The target is a carbohydrate deacetylase from Enterococcus, an enzyme of the family that removes acetyl groups from sugars; the sequence used may be only one domain of it.

Target sequence: MTLIINADDFGLSKGQNYGIIDCFLNGVVTSTTLLSTGEAFNHACSLAKNNPKLDIGVHLSLDLGKPISDKQVIPSLLNNDYTFKRYDLEKNYIGVQPEEVYKEWRAQIEKVYAAGLTPSHIDSHHHIHMMLDVFPVYIQLAKEFQLAVRFHPRKWSAEQIQQFSPLLDDLVCADHFLNTFYATTIRPDFFADLQLKQESTYEMMCHPAYLDQWIMENSSYNIQRSIEAETLQHAQTLQYIQQQGIQLINFNQLKRH

The binder is a 63-residue minibinder, built from two helices joined by a loop.

Starting design: NRKRLESEIFVYKFGIERLERILAGRAYDPDDNNDSEEEREAHRARLASLRAELAAAEAELAQ

Backbone model:
């Protein structure tokens, strides 16, 4: 069985960026996804260029920071102050205009290429790509740019799975997604209890960071990020992964598989 | 350029299908079946715009 450990929120803040880099260099993080709309995007790009073996994807957003596109291109996605709207993510549809999402998310992907990086995969902040009026756009962008995808249909009905899952045909994704390394489970013994199927591929999300003023002021998930960073660099974490027979891979390796 | 046109065509078709379902009372989100007449008129206007953009993109792709 194989596992990708993806650090979300690369580019969020400098503390986030340093935490992710250390968890790659000294820990078990194998991939990360970069926020084009993040306050520390340029800092993250500099770190990525100095660490070319770090597998980089794009962390797409409709709800963090300011858009890449001008207001006249995407007026339905923005508040009057030109920040992104907030959505009720308990629903499976959020009422967006798919063509405006396409334009904005295409611009977010292109910004990463313009920075001199070659992304391997996409996901999204708060998993907004799983909203059913967003998901076809997300999938089309993955096809256009030849990117692997995160797929986590937890809230989809059986009818919705039948309707929308065929859009994944010919795309690369892990067989399973793990959102269970979060908040109260962020300890090395999480990996001791990890029950992975033989012959299956898994992606696990994480959010390791070293705390800074930006995180403390702007995220309710704050000190937990520092506990994640410690856990993902802990010698016991690597020992449990080895004892379970788990092979750590990244999305470039998954795409070649 | 061809890949961008193909993506735009896909997205326009998806947006058209979504609006057609809303206007027919068969929205994927049941809350969209309760739109005001103002909201429904906005959907009709956007539907017309998307159909025009689709036709233009398809014509360009065929060249």
């Amino acid at each position: 069985m194989t596992l990708i450990i993806n650090a979300d929120d690369f580019g969020l803040s400098k503390g986030q960026n340093y935490g992710i880099i250390d968890c790659f260099l000294n820990g078990v993080v194998t991939s990360t996804t970069l926020l084009s709309t993040g306050e520390a995007f340029n800092h993250a790009c500099s770190l990525a260029k100095n660490n070319p073996k770090l597998d980089i994807g794009v962390h797409l957003s409709l709800d963090l920071g300011k858009p890449i596109s001008d207001k006249q291109v995407i007026p339905s996605l923005l508040n009057n102050d030109y920040t992104f709207k907030r959505y009720d993510l308990e629903k499976n549809y959020i009422g967006v205009q798919p063509e405006e999402v396409y334009k904005e998310w295409r611009a977010q992907i292109e910004k990463v290429y313009a920075a001199g990086l070659t992304p391997s995969h996409i996901d999204s902040h708060h998993h907004i790509h799983m909203m059913l009026d967003v998901f076809p756009v997300y999938i089309q962008l993955a096809k256009e740019f030849q990117l692997a995808v995160r797929f986590h249909p937890r809230k989809w009905s059986a009818e919705q799975i039948q309707q929308f899952s065929p859009l994944l045909d010919d795309l690369v994704c892990a067989d399973h997604f793990l959102n269970t390394f979060y908040a109260t489970t962020i300890r090395p013994d999480f990996f001791a209890d990890l029950q992975l199927k033989q012959e299956s591929t898994y992606e696990m999300m994480c959010h390791p960071a070293y705390l800074d003023q930006w995180i403390m002021e702007n995220s309710s998930y704050n000190i937990q990020r520092s506990i994640e960073a410690e856990t993902l660099q802990h010698a016991q974490t690597l020992q449990y992964i080895q004892q379970q027979g788990i092979q750590l891979i990244n999305f470039n390796q998954l795409k070649r598989h | 350029n061809r890949k961008r046109l193909e993506s735009e065509i896909f997205v326009y078709k998806f947006g058209i299908e979504r609006l057609e379902r809303i206007l027919a009372g068969r929205a994927y989100d049941p809350d969209d079946n309760n739109d005001s007449e103002e909201e429904r008129e906005a959907h009709r206007a956007r539907l017309a715009s998307l159909r025009a953009e689709l036709a233009a993109a398809e014509a360009e792709l065929a060249q």

The first helix ran along two target helices. Its Arg4, Ser7 and Glu8 lay near target residues Tyr102, Arg106, Gln140 and Glu144, while Phe10, Val11 and Phe14 faced a less polar stretch that included target Pro98, Pro136, Val137 and Leu167. Tyr12 touched target Glu99, and Arg18 reached target Pro98. In the loop, Tyr28 sat against target Tyr93, and Asp29 and Asp31 formed salt bridges with target Lys91. From the second helix, Arg46 paired with target Glu99 and Glu100 and hydrogen-bonded to Gln97, with Leu50 resting on Glu99.

The structures and the effects on binding described here all came from a structure prediction model's scoring of the interface; nothing was measured in a laboratory.

### Mutant 1: F14L and Y28H

This mutant changed Phe14 in the first helix and Tyr28 in the loop. It brought a large predicted loss, and the starting design stayed the working design. Phe14 had touched target Pro98, Asp133 and Pro136, and Tyr28 had stacked near Tyr93 and hydrogen-bonded to Gln163. The binder shifted in its modelled pose, and neither Leu14 nor His28 kept a steady contact. Phe10 and Val11 lost contacts too. Leucine's smaller, non-aromatic side chain may have filled the space at position 14 less well, but the two mutations were not separated.

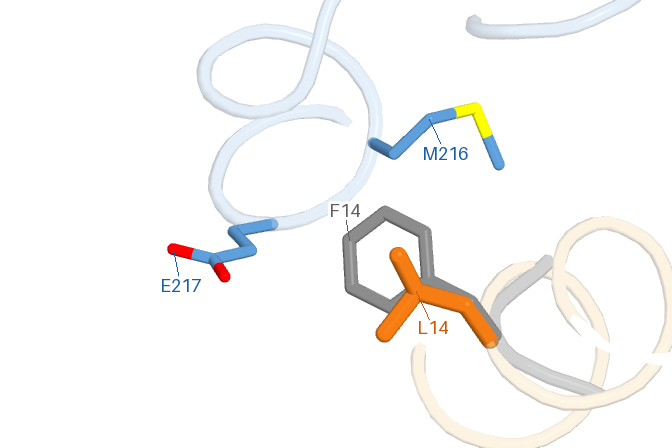
F14L, with the old binder laid onto the new pose: old side chain gray, new one orange, and target residues Met216 and Glu217 blue. Only one of the repeated predictions is pictured each time, with dashes for its possible hydrogen bonds; a bond that most other predictions lack is treated as absent in the text.

### Mutant 2: R4Q and R46T

Here an arginine was replaced in each helix. The mutant was much less likely to bind, by the model, so the working design was unchanged. Arg4 had lain against target Arg106, a neighbor of like charge, whereas Arg46 had formed salt bridges with Glu99 and Glu100 and a hydrogen bond to Gln97. The model gave no dependable placement for the new side chains. Threonine is short and uncharged, so losing the attraction to the two glutamates is a likely contributor, though R4Q came along with it.

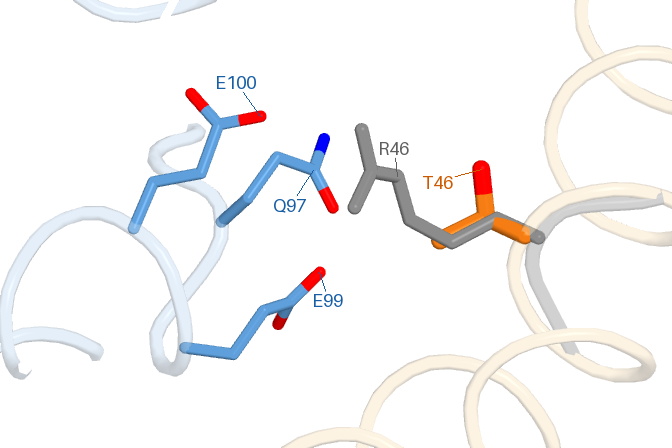
R46T, with the variant laid onto the earlier design's pose, beside target Gln97, Glu99 and Glu100.

### Mutant 3: S7A, F14Y and Y28E

Three positions changed, two in the first helix and one in the loop. The modelled interface deteriorated, and the mutant was not carried forward. Ser7 had hydrogen-bonded to target Gln140 and Glu144; Ala7 lost those bonds but still touched Tyr102 and Glu144. Tyr14 kept all of Phe14's contacts and added a hydrogen bond to the backbone of Leu132. Glu28 stayed against Tyr93 but lost the bond to Gln163. Lys3 and Val11 each gained a contact. With gains and losses mixed, the contacts do not show which mutation was responsible.

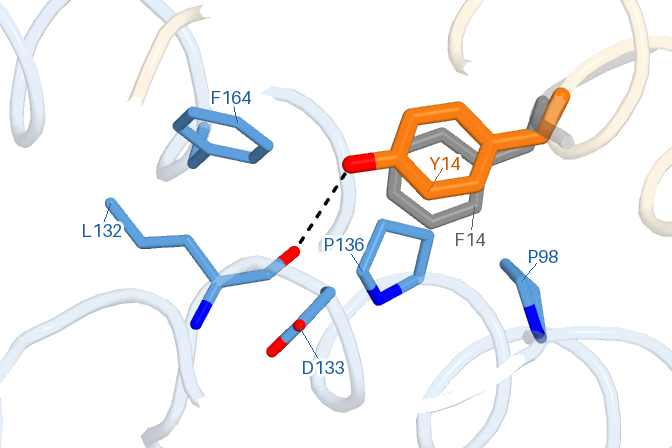
F14Y beside target Pro98, Leu132, Asp133, Pro136 and Phe164.

### Mutant 4: E6Q and S7R

Two neighboring residues of the first helix were changed. A large predicted loss followed, leaving the working design as it was. Glu6 had made only marginal contact with target Gln140, while Ser7 had touched Tyr102 and Gln140 and hydrogen-bonded to Gln140 and Glu144. The model could not place the mutant reliably, so its new contacts cannot be read. Arginine is far larger than serine and may not have fitted in the same space, but E6Q cannot be ruled out as a contributor.

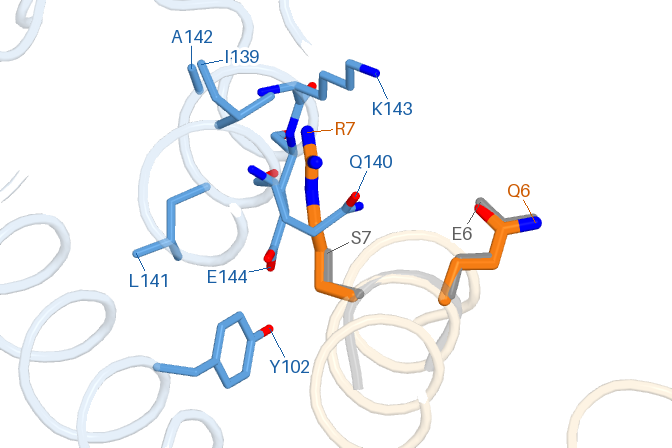
S7R and E6Q, with the variant laid onto the earlier design's pose, near target Tyr102, Ile139, Gln140, Leu141, Ala142, Lys143 and Glu144.

### Mutant 5: E8R, F10M and L50F

This mutant altered two positions in the first helix and one in the second. By the model it was far less likely to bind, and it was dropped. Glu8 had rested on target Tyr102, Phe10 had sat among Pro136, Gln140 and Leu167, and Leu50 had touched Glu99. None of the replacements had a trustworthy position. Methionine lacks phenylalanine's aromatic ring, which may have weakened the contact at position 10; the shares of E8R and L50F remain unknown.

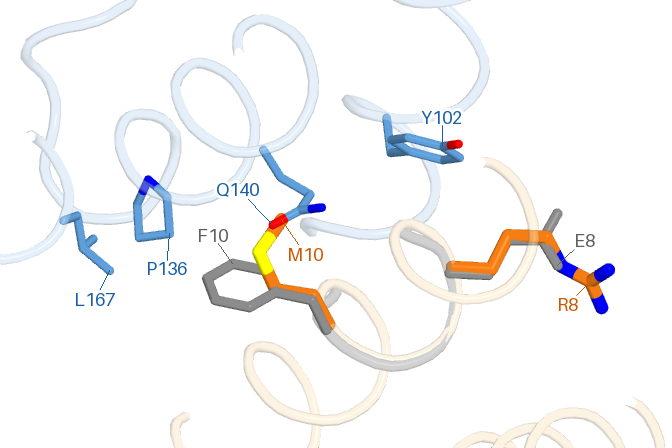
F10M and E8R, with the variant laid onto the earlier design's pose, near target Tyr102, Pro136, Gln140 and Leu167.

### Mutant 6: F10Y, Y12F and Y28F

All three mutations exchanged one aromatic residue for another. The result was a predicted loss, and the working design remained in place. Tyr10 still touched target Pro136 and Gln140 but no longer Leu167. Phe12 kept Tyr12's contact with Glu99, and Phe28 stayed against Tyr93 without the former hydrogen bond to Gln163. Unmutated Ser7 also lost its contact and hydrogen bond with Gln140. The added hydroxyl at position 10 may have suited this largely nonpolar spot poorly, though the combination leaves that unproven.

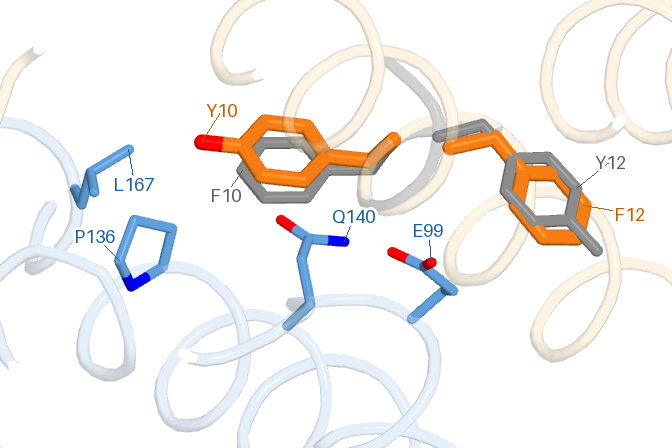
F10Y and Y12F beside target Glu99, Pro136, Gln140 and Leu167.

### Mutant 7: S7A and D29N

The first helix received an alanine at position 7, and the loop an asparagine at position 29. The modelled interface improved, and both mutations were carried into the working design. Ala7 gave up Ser7's hydrogen bonds to target Gln140 and Glu144 but kept touching Tyr102 and Glu144. Asn29 remained against Tyr93 without Asp29's salt bridge to Lys91. Val11 gained a contact with Gln140. Removing a polar group at position 7 may have eased the fit there, but the gain belongs to the pair as tested.

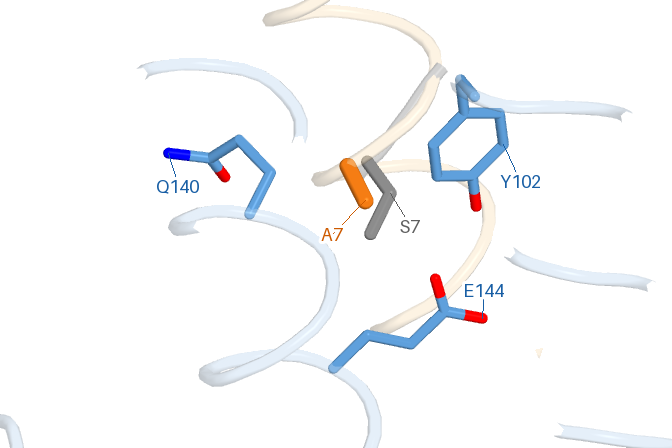
S7A beside target Tyr102, Gln140 and Glu144.

### Mutant 8: A7K and V11I

Starting from the improved design, this mutant placed larger side chains at two positions of the first helix. It suffered a large predicted loss and was not kept. Ala7 had touched target Tyr102 and Glu144; Lys7 touched Gln140, Lys143 and Glu144 instead. Ile11 preserved every one of Val11's contacts, with Pro98, Glu99, Tyr102, Val137 and Gln140. Elsewhere, Arg18 lost a hydrogen bond to Gln97. Lysine's positive charge close to target Lys143 may have been unfavorable, although V11I was not tested apart from it.

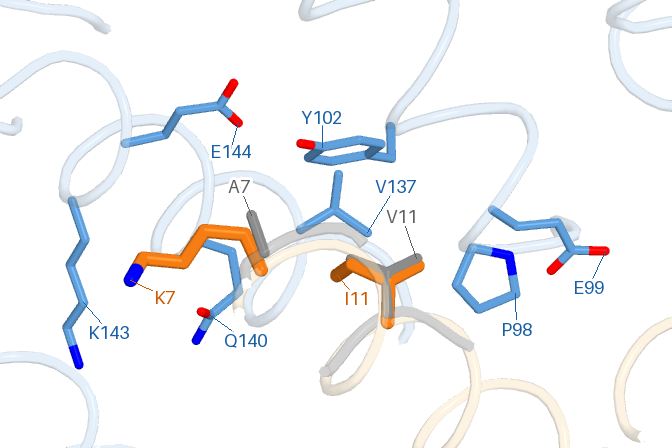
V11I and A7K near target Pro98, Glu99, Tyr102, Val137, Gln140, Lys143 and Glu144.

### Mutant 9: F10L and R46W

One mutation fell in each helix. The mutant was much less likely to bind, by the model, and the working design stood. Phe10 had been touching target Pro136 and Gln140, and Arg46 had kept its salt bridges with Glu99 and Glu100 and its hydrogen bond to Gln97. No reliable contacts could be assigned to Leu10 or Trp46. Tryptophan is large but uncharged, so it could not replace arginine's charge pairing; F10L may also have contributed.

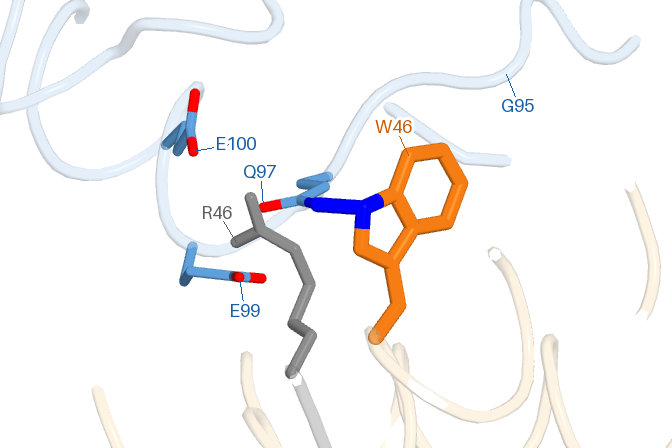
R46W near target Gly95, Gln97, Glu99 and Glu100.

### Mutant 10: R4K and E8D

Both mutations kept the charge of the original residue while changing its side chain. Even so, the modelled interface deteriorated badly, and neither was adopted. Lys4 held the same contacts as Arg4, with target Arg106 and Glu144. Asp8 was left with only a marginal contact to Tyr102, which Glu8 had touched firmly. Val11 lost Val137 and Gln140, and Tyr12 lost Glu99, while Arg18 gained hydrogen bonds to the backbone of Gly95 and Val96. Aspartate's shorter side chain may explain the weaker contact at position 8.

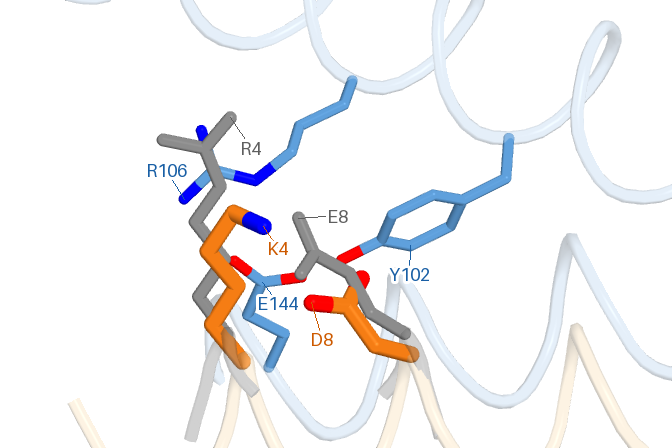
R4K and E8D near target Tyr102, Arg106 and Glu144.

### Mutant 11: F14H and R18A

Two positions toward the far end of the first helix were changed. The predicted loss was large, so the working design was retained. Phe14 had touched target Pro98, Asp133 and Pro136; Arg18 had rested on Pro98 and hydrogen-bonded to Gln97. The model offered no confident view of either replacement. Histidine is more polar than phenylalanine and may have been a poorer match for the two prolines, but R18A also removed a long side chain that had been in contact.

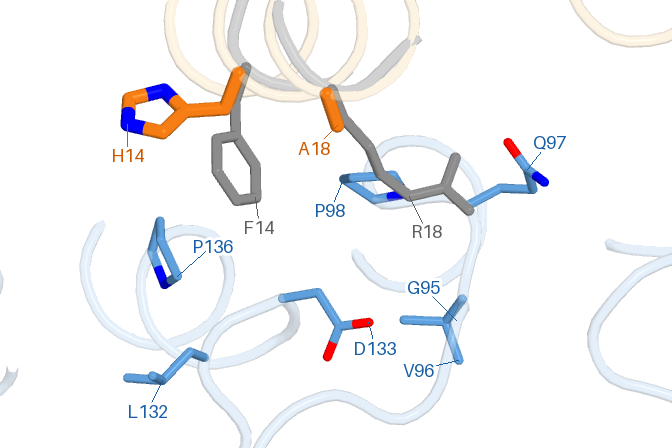
F14H and R18A, with the variant laid onto the earlier design's pose, near target Gly95, Val96, Gln97, Pro98, Leu132, Asp133 and Pro136.

### Mutant 12: K3L, V11S and F14Y

This mutant changed three residues along the first helix. By the model it was much less likely to bind, and the working design did not change. Lys3 had made only faint contact with target Lys143, Glu144 and Gln146. Val11 had been well surrounded, by Pro98, Glu99, Tyr102, Val137 and Gln140, and Phe14 had kept its usual neighbors. The new arrangement was too uncertain to interpret. Serine is smaller and more polar than valine, a plausible weakness at position 11, though three mutations came together.

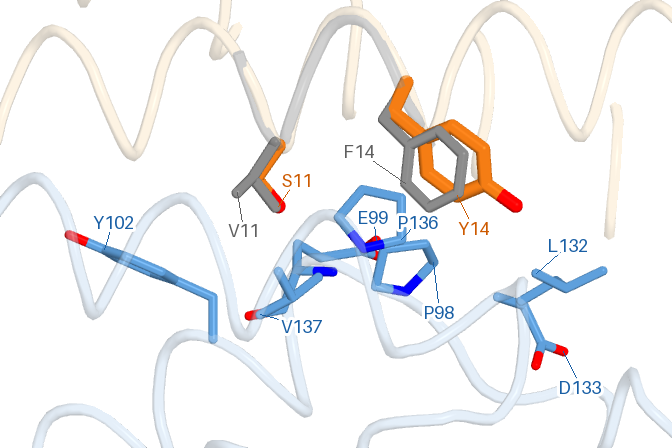
F14Y and V11S, with the variant laid onto the earlier design's pose, near target Pro98, Glu99, Tyr102, Leu132, Asp133, Pro136 and Val137.

### Mutant 13: K3R, D32E and E58Q

One mutation lay in the first helix, one in the loop and one in the second helix. Together they gave a predicted gain and became part of the working design. Arg3 turned Lys3's faint contacts into firmer ones, touching target Glu144 and Gln146 and hydrogen-bonding to Gln146 and to the backbone of Glu144. Glu32 only grazed Gly95, and Gln58 touched nothing, as Glu58 had before it. Arg18 exchanged its hydrogen bond to Gln97 for one to the backbone of Val96. Arginine's greater hydrogen-bonding capacity probably helped at position 3, but the mutations were not tested singly.

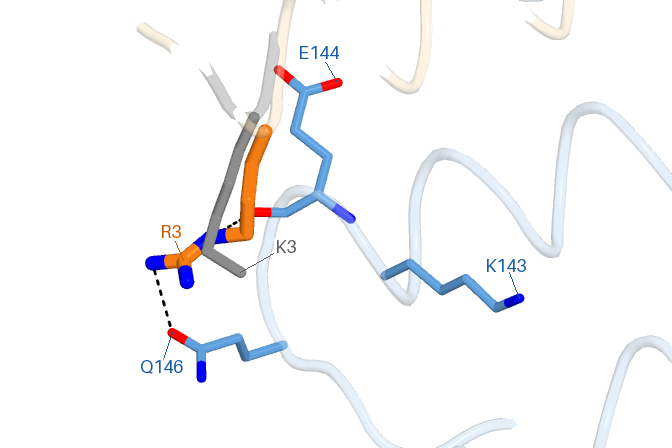
K3R beside target Lys143, Glu144 and Gln146.

### Mutant 14: E8L, Y28E and A52R

These mutations fell in the first helix, the loop and the second helix. The model saw essentially no change, so the working design was kept. Leu8 touched target Tyr102 just as Glu8 had. Glu28 stayed against Tyr93 and gained a hydrogen bond to it, while position 52 touched the target neither before nor after. Arg18 regained its hydrogen bond to Gln97 but no longer rested against that residue. The largely preserved contacts fit the level result, although opposing effects could also have canceled out.

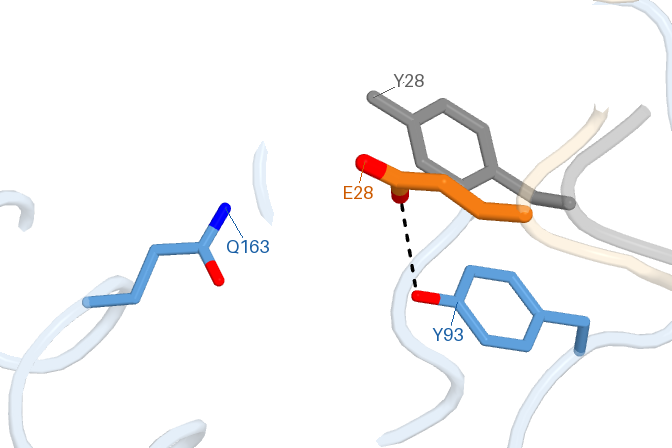
Y28E beside target Tyr93 and Gln163.

### Mutant 15: R4H, R46H and L50Y

Two arginines became histidines, and a leucine became tyrosine. The mutant showed a predicted loss and was not adopted. His4 gained hydrogen bonds to target Tyr102, Arg106 and Glu144, and Tyr50 kept Leu50's contact with Glu99 while adding a hydrogen bond to Gln97. His46 kept only the hydrogen bond to Gln97, losing Arg46's salt bridges with Glu99 and Glu100. That lost charge pairing may have outweighed the new bonds, though the mutations were not separated.

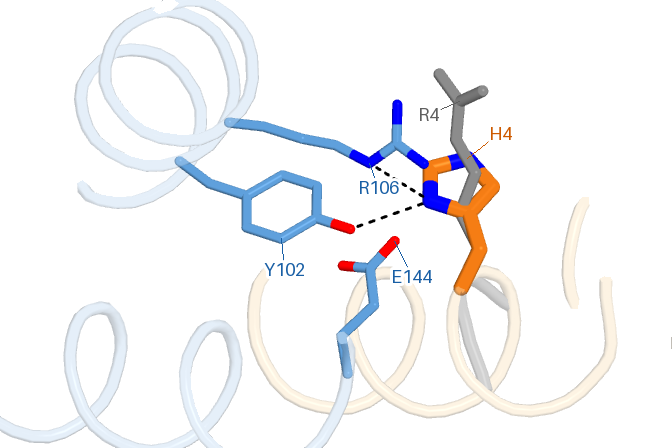
R4H beside target Tyr102, Arg106 and Glu144.

### The final design

The best design overall was the one set by mutant 13. It carried K3R, S7A, D29N, D32E and E58Q, and was far more likely to bind than the starting design, by the model.

Final design: NRRRLEAEIFVYKFGIERLERILAGRAYNPDENNDSEEEREAHRARLASLRAELAAAQAELAQ

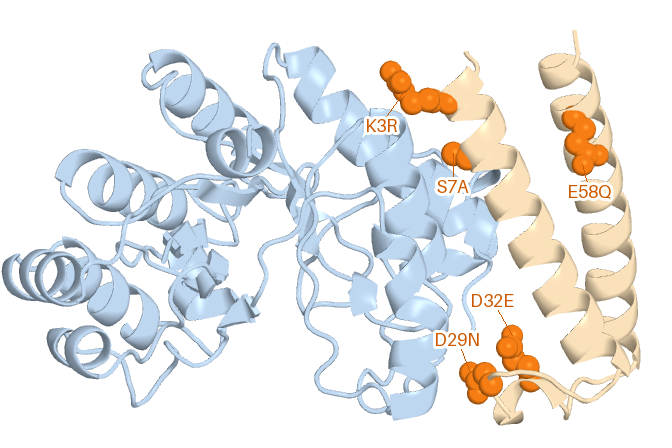
The whole final complex, target pale blue and binder pale orange, with the side chains that differ from the start shown as orange spheres.

### What this target wants from a binder

The predictions favored a first helix with a nonpolar, well-filled face. Phe10 and Phe14 lay against target Pro136, with Phe14 also reaching Pro98, and every mutant that changed either residue did worse. Tyrosine at position 14 kept the contacts, so its own effect remains open. Val11 belongs to the same face; its serine and isoleucine mutants both fell sharply, but always with other mutations.

On the second helix, Arg46 was the clearest charged contact, facing target Glu99 and Glu100. Threonine, tryptophan and histidine there all accompanied losses, so a long, positively charged side chain is the favored choice. At the start of the first helix, arginine at position 3 looked useful beside Glu144 and Gln146. Arg4 is best kept, since each replacement accompanied a loss, though its own role was never isolated.

Position 7 seemed to want something small: alanine was part of a gain, though also of one loss, while arginine and lysine came with large losses. Position 8 appeared to need enough length to reach Tyr102, which glutamate and leucine both had. The loop was more forgiving. Glutamate at position 28 appeared in both a loss and a level result, and the salt bridge from Asp29 to Lys91 proved dispensable in a mutant that improved, with Asp31 still pairing with that lysine.

The predictions advise against shrinking the aromatic residues, removing the charge at position 46, or placing long positive side chains at position 7. Added hydrogen bonds alone were no guarantee of a better predicted interface.